An arginine on a helix stood out at the binding site of the target, a DUF192 domain-containing protein from Frankiaceae, because several residues of a nanobody's CDR3 loop converged on it. All structures were modeled, and the effects on binding are estimates that have not been tested experimentally.

Target sequence: MRPFAGRPAGVLVAAAAFVAACSEAGGVGGDEGRGAGSTVTVRVRGLTIDAEVADSDAERRRGLMFRTDLPPGHGMIFDFGGETTSGFYMFQTLLPLSIMFVRDGRVVGVREMTPCSGDDPSFCPVYYSDGVYTHAVEAPAYTFAEVTIGDPVAIGSD

Starting nanobody: QVQLQESGGGLVQPGGSLRLSCAASGFTFSRYIMSWVRQAPGEGREWVSYIGGGRTSAYYADSVKGRFTIARDNVKNTLYLLMDSLKSDDTAVYYCARVPPYTRYVGDLGALDVWGQGTQVTVSS

The two are predicted to dock like this:
């Protein structure tokens, strides 16, 4: 567990005391994720992913939409706060992504997903887990290519 | 004004069938993923099914798979839930709901932005 440290100062114009952090509230711009402040380490099959945490409705909805860069070893973990069978789709998601679905510290599905262009999300393919899950982890395409169902997953700061 | 209005609920015997309708207005219906959600007495809300706009891409909760069919008519701006082989466990208020265009997933309650008022389905002998 780590504090939300992404909001302290950093903006030159500190005169925004009454506007403190509102514009990017600690770099809460979607691109950097530093404004969200929250990251965790995900470990699976020798991989280490530094994952931004999405654990509110708004954060999960947005996901990695509109991102133009996601370095190797970086990703996003979606925390649903319980069991779900939700399917993911790549509307307005510009980068091809690898996703793994996790329940009880084990992988329950892996998919490779391609960007879905256009203005109409209803035409985008939906990618499902092979089973009920509580967390989903996205990373650059093929990051999870050698991950298999049943592999142990460690989520959390060490 | 975005609106969803359900109808077609009622009392039905176990093993029976029912068709729910949801009339949509105030938005371009065919461009949205649409969903059914239910709430049994004393329970939380449960995602039942969803369907894509221009393509038939449907998903069902395990509890209703094989018995329920989601459908849509983009000319009439209407969403349907065809329910067969009804059981007492299907007793609930059924809600029509819309998936907003800027979301990464479907099948979760937090992904829904507009809800109807619900229609009661009661399965009892």
């Amino acid at each position: 567990m780590r504090p939300f440290a992404g909001r302290p100062a950093g903006v030159l114009v500190a005169a925004a005391a009454f506007v403190a952090a509102c514009s990017e509230a600690g770099g809460v711009g979607g691109d950097e994720g530093r404004g969200a402040g929250s990251t965790v380490t995900v470990r699976v099959r020798g991989l280490t992913i530094d994952a931004e945490v999405a654990d509110s409705d708004a954060e999960r909805r947005r996901g990695l939409m509109f991102r133009t860069d996601l370095p190797p070893g970086h990703g996003m973990i979606f925390d649903f706060g319980g069991e779900t069978t939700s399917g993911f789709y790549m509307f307005q998601t510009l980068l091809p992504l690898s996703i793994m679905f996790v329940r009880d510290g084990r992988v329950v599905g892996v998919r490779e997903m391609t960007p879905c262009s256009g203005d109409d999300p209803s035409f985008c393919p939906v990618y499902y887990s092979d089973g009920v899950y509580t967390h989903a982890v996205e990373a650059p395409a093929y990051t999870f290519a050698e991950v298999t169902i049943g592999d142990p997953v460690a989520i959390g700061s060490d | 004004q975005v609106q969803l209005q359900e109808s077609g609920g009622g009392l039905v015997q176990p093993g029976g069938s029912l068709r729910l309708s949801c009339a949509a207005s105030g938005f371009t219906f065919s461009r949205y993923i649409m969903s059914w959600v239910r709430q049994a007495p004393g329970e939380g809300r449960e995602w039942v099914s969803y369907i894509g706009g221009g393509r038939t891409s449907a998903y069902y909760a395990d509890s209703v798979k094989g018995r329920f069919t989601i459908a849509r008519d983009n000319v009439k701006n209407t969403l349907y839930l065809l329910m067969d082989s009804l059981k007492s466990d299907d007793t609930a208020v059924y809600y029509c709901a819309r998936v907003p265009p800027y979301t990464r997933y479907v099948g979760d309650l937090g992904a829904l932005d507009v809800w109807g008022q619900g229609t009661q389905v009661t399965v009892s002998s």

Numbering is sequential along each chain. That arginine, target R61, lay against binder T103 and R104, and R104 also formed a salt bridge with target E138. CDR2 lay near target F123 and Y128. Each variant was compared with the current lead, initially the starting nanobody.

In the R31K+G52F+G54R+S57T variant, the predicted interaction was strengthened, making it the current lead. Both glycines had only grazed target S122. F52 now packed against target Y89, P121, S122 and V126, while R54 formed a salt bridge with target D120. Positions 31 and 57 made no steady contact, so the added ring and charge were the likelier contributors, though neither was isolated.

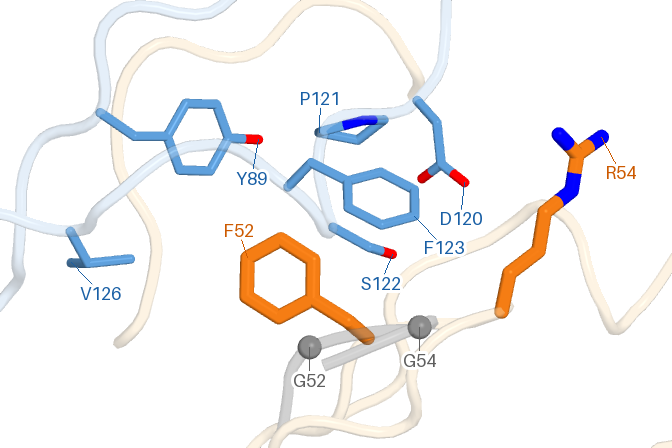
G52F+G54R near target Y89, D120, P121 and S122, with old side chains gray, new ones orange and target residues blue. Only one of the repeated predictions is pictured each time, with dashes for its possible hydrogen bonds; only those that persist from model to model count as bonds in the text.

Against the current lead, F52M+R54Y+V106T+G110R sharply lowered predicted affinity. No reliable pose emerged. The mutations removed the new phenyl ring and salt bridge, put a polar group where V106 met target Y89, and enlarged G110, whose backbone had hydrogen-bonded to target R61.

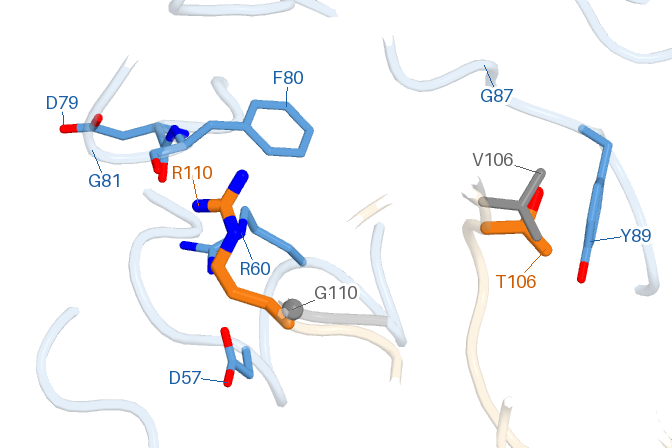
G110R+V106T laid onto the earlier pose, near target D57, R60, G87 and Y89.

The modeled effect of K31S+F52G+R54G on binding was strongly negative. The nanobody could not be placed with confidence, plausibly because glycines could neither cover target P121 and V126 nor pair with target D120.

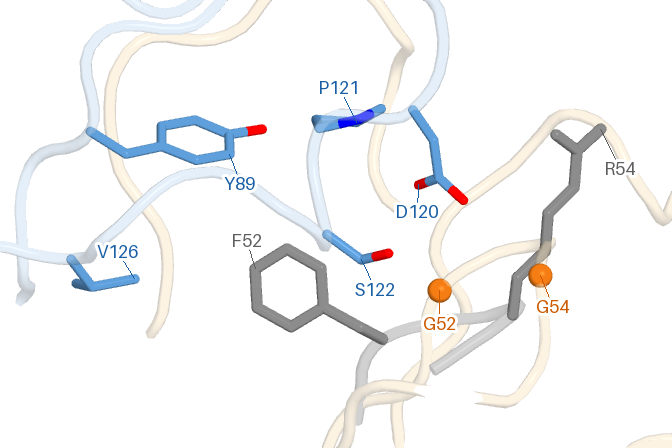
F52G+R54G near target Y89, D120, P121 and V126.

T56E+P100A seemed to help predicted binding and was carried forward. A100 rested against target R61, which the proline had only brushed, and binder R54 gained packing against target D120. Position 56 still made no steady contact. Removing proline's backbone constraint may have let CDR3 settle closer.

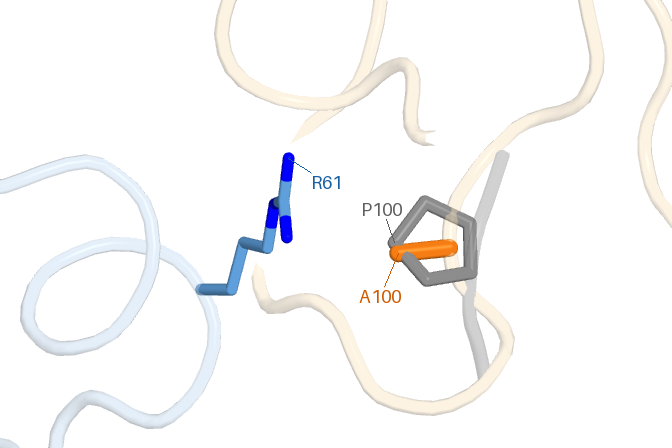
P100A beside target R61, with the old binder laid onto the new pose.

Put simply, R55V+Y59E+A111S was predicted to tighten binding, and this variant became the current lead. V55 kept the arginine's packing against target S122 and F123, suggesting that a compact nonpolar group sufficed there. E59 gave up the tyrosine's packing against target V126, and position 111 still only skimmed target R61. These contacts did not explain the gain.

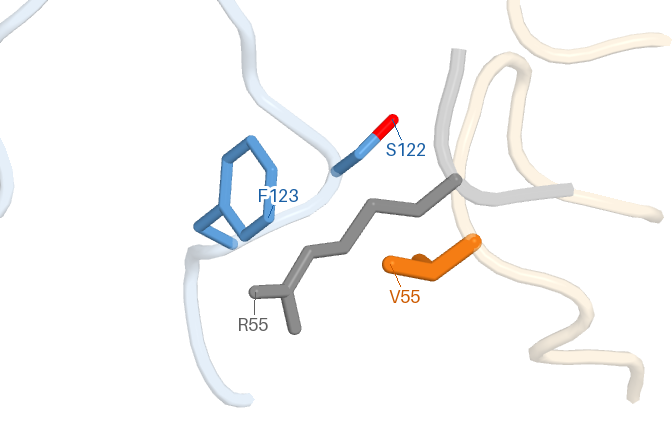
R55V beside target S122 and F123.

For R54G+A100D+T103P, the predicted outcome was a large loss of affinity. G54 lost the salt bridge to target D120, and P103, which lacks an amide hydrogen, lost the backbone hydrogen bond to target Y89. The pose shifted, and binder Y102 left target F91 and Q92. New salt bridges, from D100 to target R61 and K31 to target D119, apparently could not compensate.

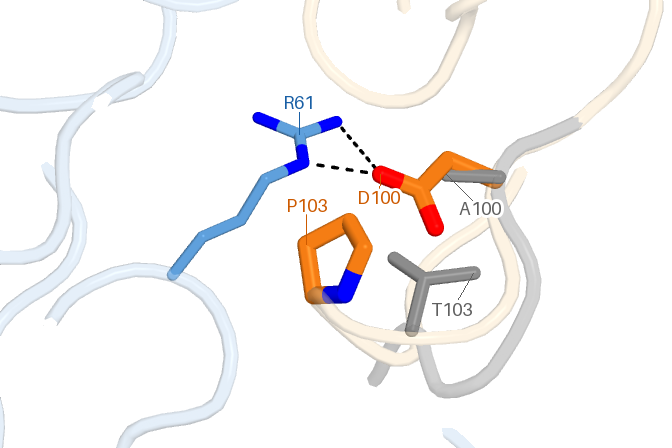
T103P+A100D beside target R61, with the old binder laid onto the new pose.

In the R54Y+G107E variant, the computed interaction was greatly weakened, and no dependable pose was found. Tyrosine could not replace the charge pairing with target D120, and glutamate may have crowded the loop near target T84 and S86.

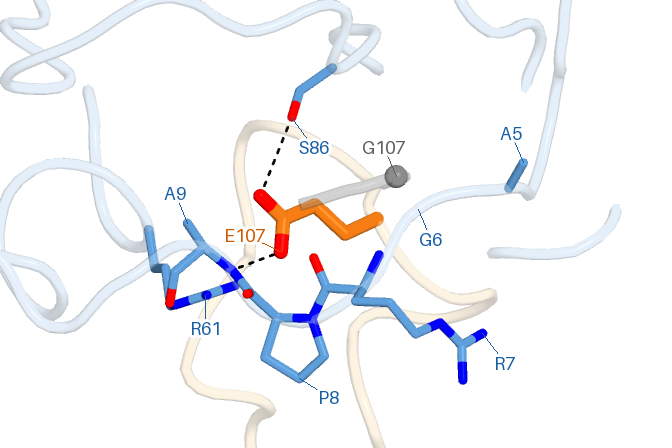
G107E with target R7, R61 and S86.

Relative to the current lead, F52V+Y102E+D108L greatly reduced predicted affinity and left the pose uncertain. Valine shrank the side chain covering target P121 and V126, glutamate brought charge to the largely nonpolar patch of target M65, F66, F91 and Q92, and leucine could not reproduce the aspartate's hydrogen bond to target T84.

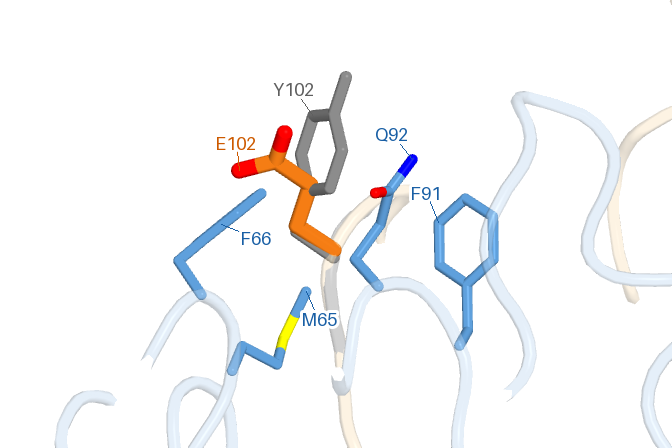
Y102E with target M65, F66, F91 and Q92.

The expected effect of G107A+G110L on binding was strongly negative. A107 barely reached target S86, and L110 kept the backbone bond to target R61. However, binder R104 lost its packing against target T93, and binder D108 traded target F80 for S86. The glycines may have allowed a loop shape that side chains disturbed.

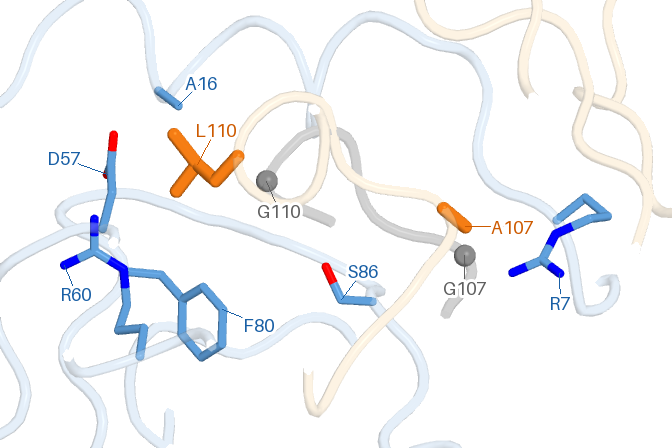
G110L+G107A near target D57, R60, F80 and S86.

K31R+V99I appeared to hurt modeled binding. Neither position had made steady contact before. R31 gained a salt bridge with target D119 and I99 grazed target Y89, while binder Y105 lost its packing against target R61. That loss may have outweighed the added charge pair.

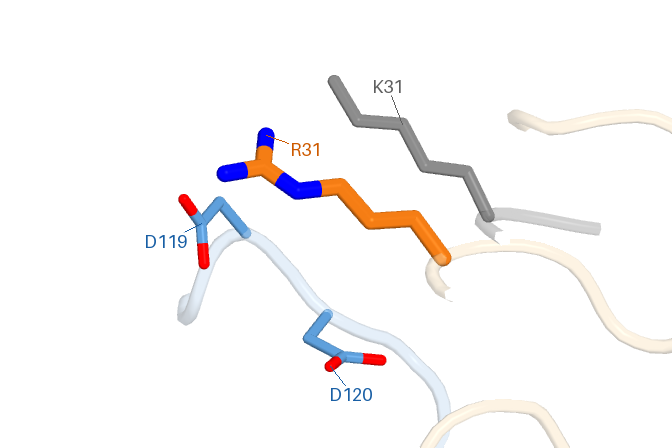
K31R near target D119 and D120.

Y50M+Y102M+S111T was predicted to make the nanobody bind less tightly. M50 lost the tyrosine's hydrogen bond to target Y128, whereas M102 kept the same packing partners and T111 stayed marginal. Binder Y105 and D108 also lost packing against target R61 and F80, respectively, so the cost may have been spread across the interface.

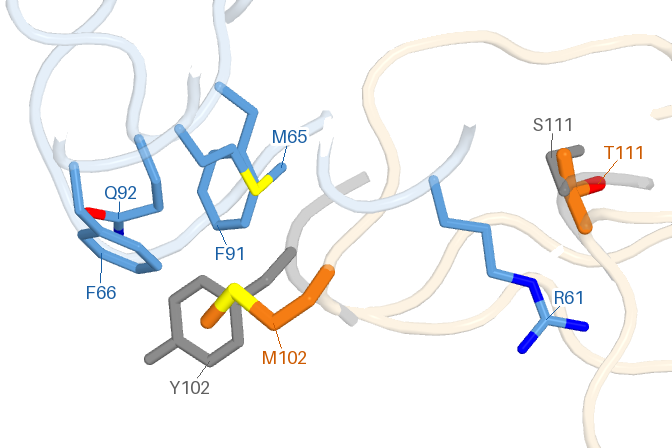
Y102M+S111T with target R61, M65, F66, F91 and Q92.

For F52K+E59Y+D108S, the prediction was a loss of affinity. K52 hydrogen-bonded to the backbone of target C124 but no longer covered target P121 and V126. S108 exchanged contacts with target F80 and T84 for a bond to target S86. Y59 packed against target Y128 and K31 paired with target D119, seemingly too little to offset the losses.

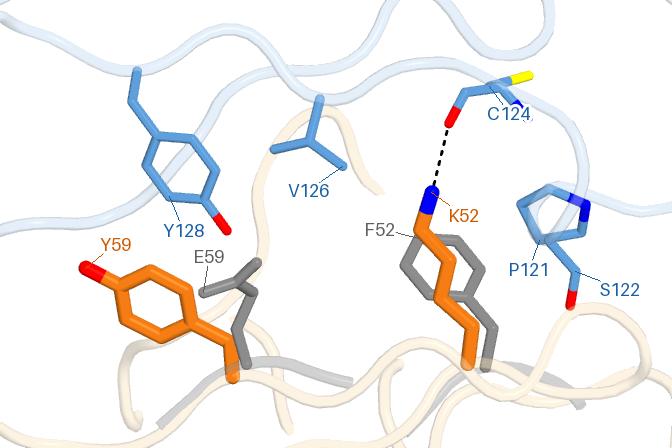
F52K+E59Y near target P121, C124, V126 and Y128.

In the R104E+V106N variant, the predicted interaction was much weaker, with no trustworthy pose. R104 had hydrogen-bonded to target Y89 and T93 and paired with target E138, which a glutamate would probably repel. Asparagine also replaced the valine's nonpolar surface against target Y89 and V126.

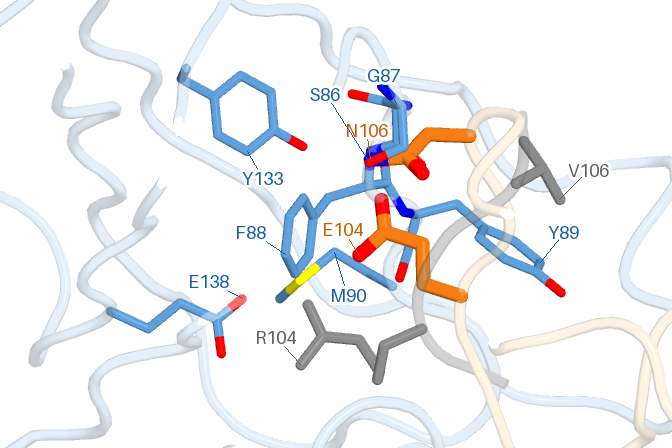
R104E+V106N laid onto the earlier pose, near target G87, F88, Y89 and E138.

Compared with the current lead, T103I+R104D+Y105E+G107H steeply lowered computed affinity. The binding mode was unresolved. Acids replaced both the arginine facing target E138 and the tyrosine that had hydrogen-bonded to target R60 and lain against target F80 and F88. Added bulk at binder positions 103 and 107 may also have mattered.

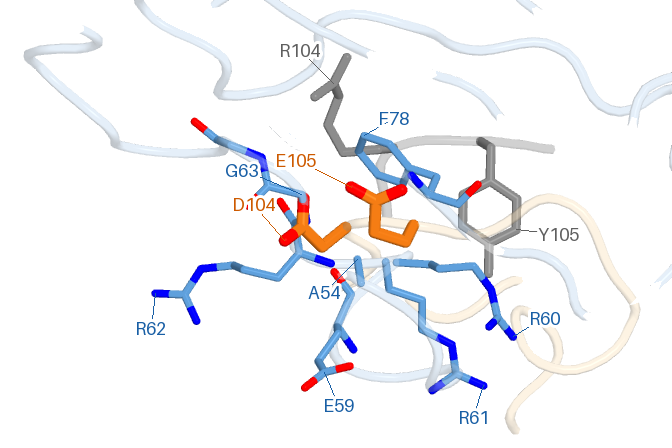
R104D+Y105E laid onto the earlier pose, near target R60, R61 and F78.

The predicted effect of Y50M+R54K+L112Y on binding was strongly negative. K54 kept a positive charge but lay against target F123 instead of pairing with D120, suggesting that arginine's reach and shape mattered. M50 again lost the bond to target Y128, and binder F52 and V55 shed some packing. Y112 preserved the leucine's backbone bond to target R61.

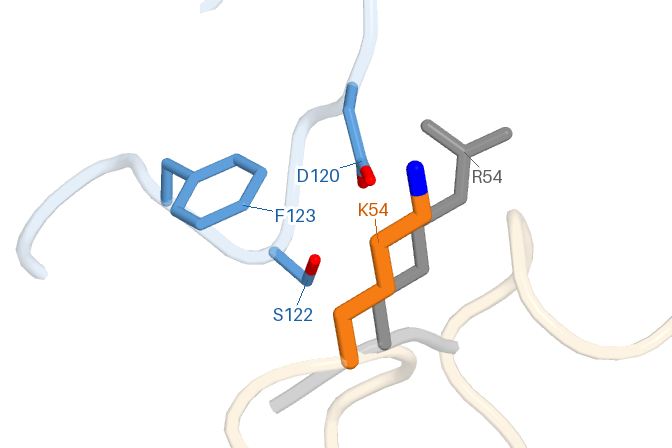
R54K with target D120, S122 and F123.

Y50V+G107T seemed to hurt modeled binding severely. T107 gained hydrogen bonds to target S86 and G87, but V50 no longer reached target Y128. Binder R54, although unchanged, lost its hold on target D120 and S122, so the gains in CDR3 may have come at the expense of CDR2.

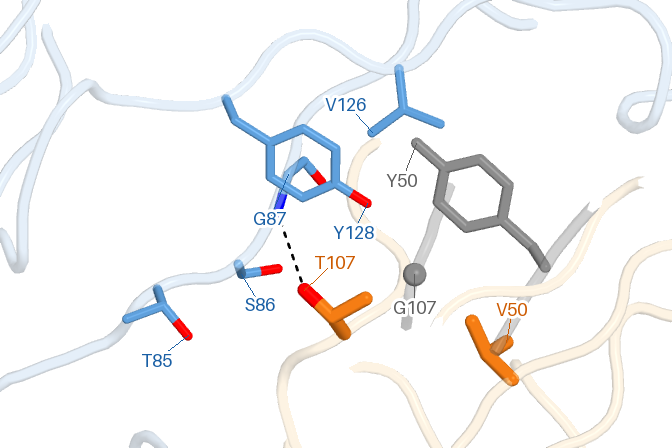
G107T+Y50V near target S86, G87 and Y128.

The best design overall carried R31K+G52F+G54R+S57T, T56E+P100A and R55V+Y59E+A111S. It was predicted to bind far better than the starting nanobody, and its interface was modeled with confidence.

Final nanobody: QVQLQESGGGLVQPGGSLRLSCAASGFTFSKYIMSWVRQAPGEGREWVSYIFGRVETAEYADSVKGRFTIARDNVKNTLYLLMDSLKSDDTAVYYCARVAPYTRYVGDLGSLDVWGQGTQVTVSS

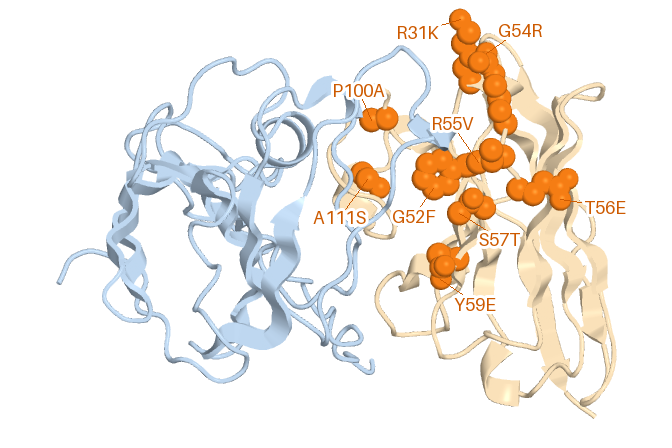
The final complex, with the target pale blue, the binder pale orange and side chains that differ from the start as orange spheres.

The predictions favored an interface carried by CDR3 and supported by CDR2, although every variant combined mutations, so individual preferences remain inferences. In CDR3, they favored arginine at 104 facing target E138, a large hydrophobic or aromatic group at 102 by target F66, tyrosine at 105 by target R60 and F88, valine at 106 against target Y89, and aspartate at 108 by target T84. Alanine at 100 and backbone hydrogen bonds to target R61, G87 and Y89 completed this surface.

In CDR2, they favored tyrosine at 50 bonded to target Y128, phenylalanine at 52 over target P121 and V126, arginine at 54 paired with target D120, and valine at 55 by target F123. They disfavored variants that put acids at binder positions 102, 104 or 105, introduced proline at 103, enlarged the glycines at 107 or 110, or replaced Y50, F52 or R54. New polar contacts did not rescue predicted binding when established ones were lost.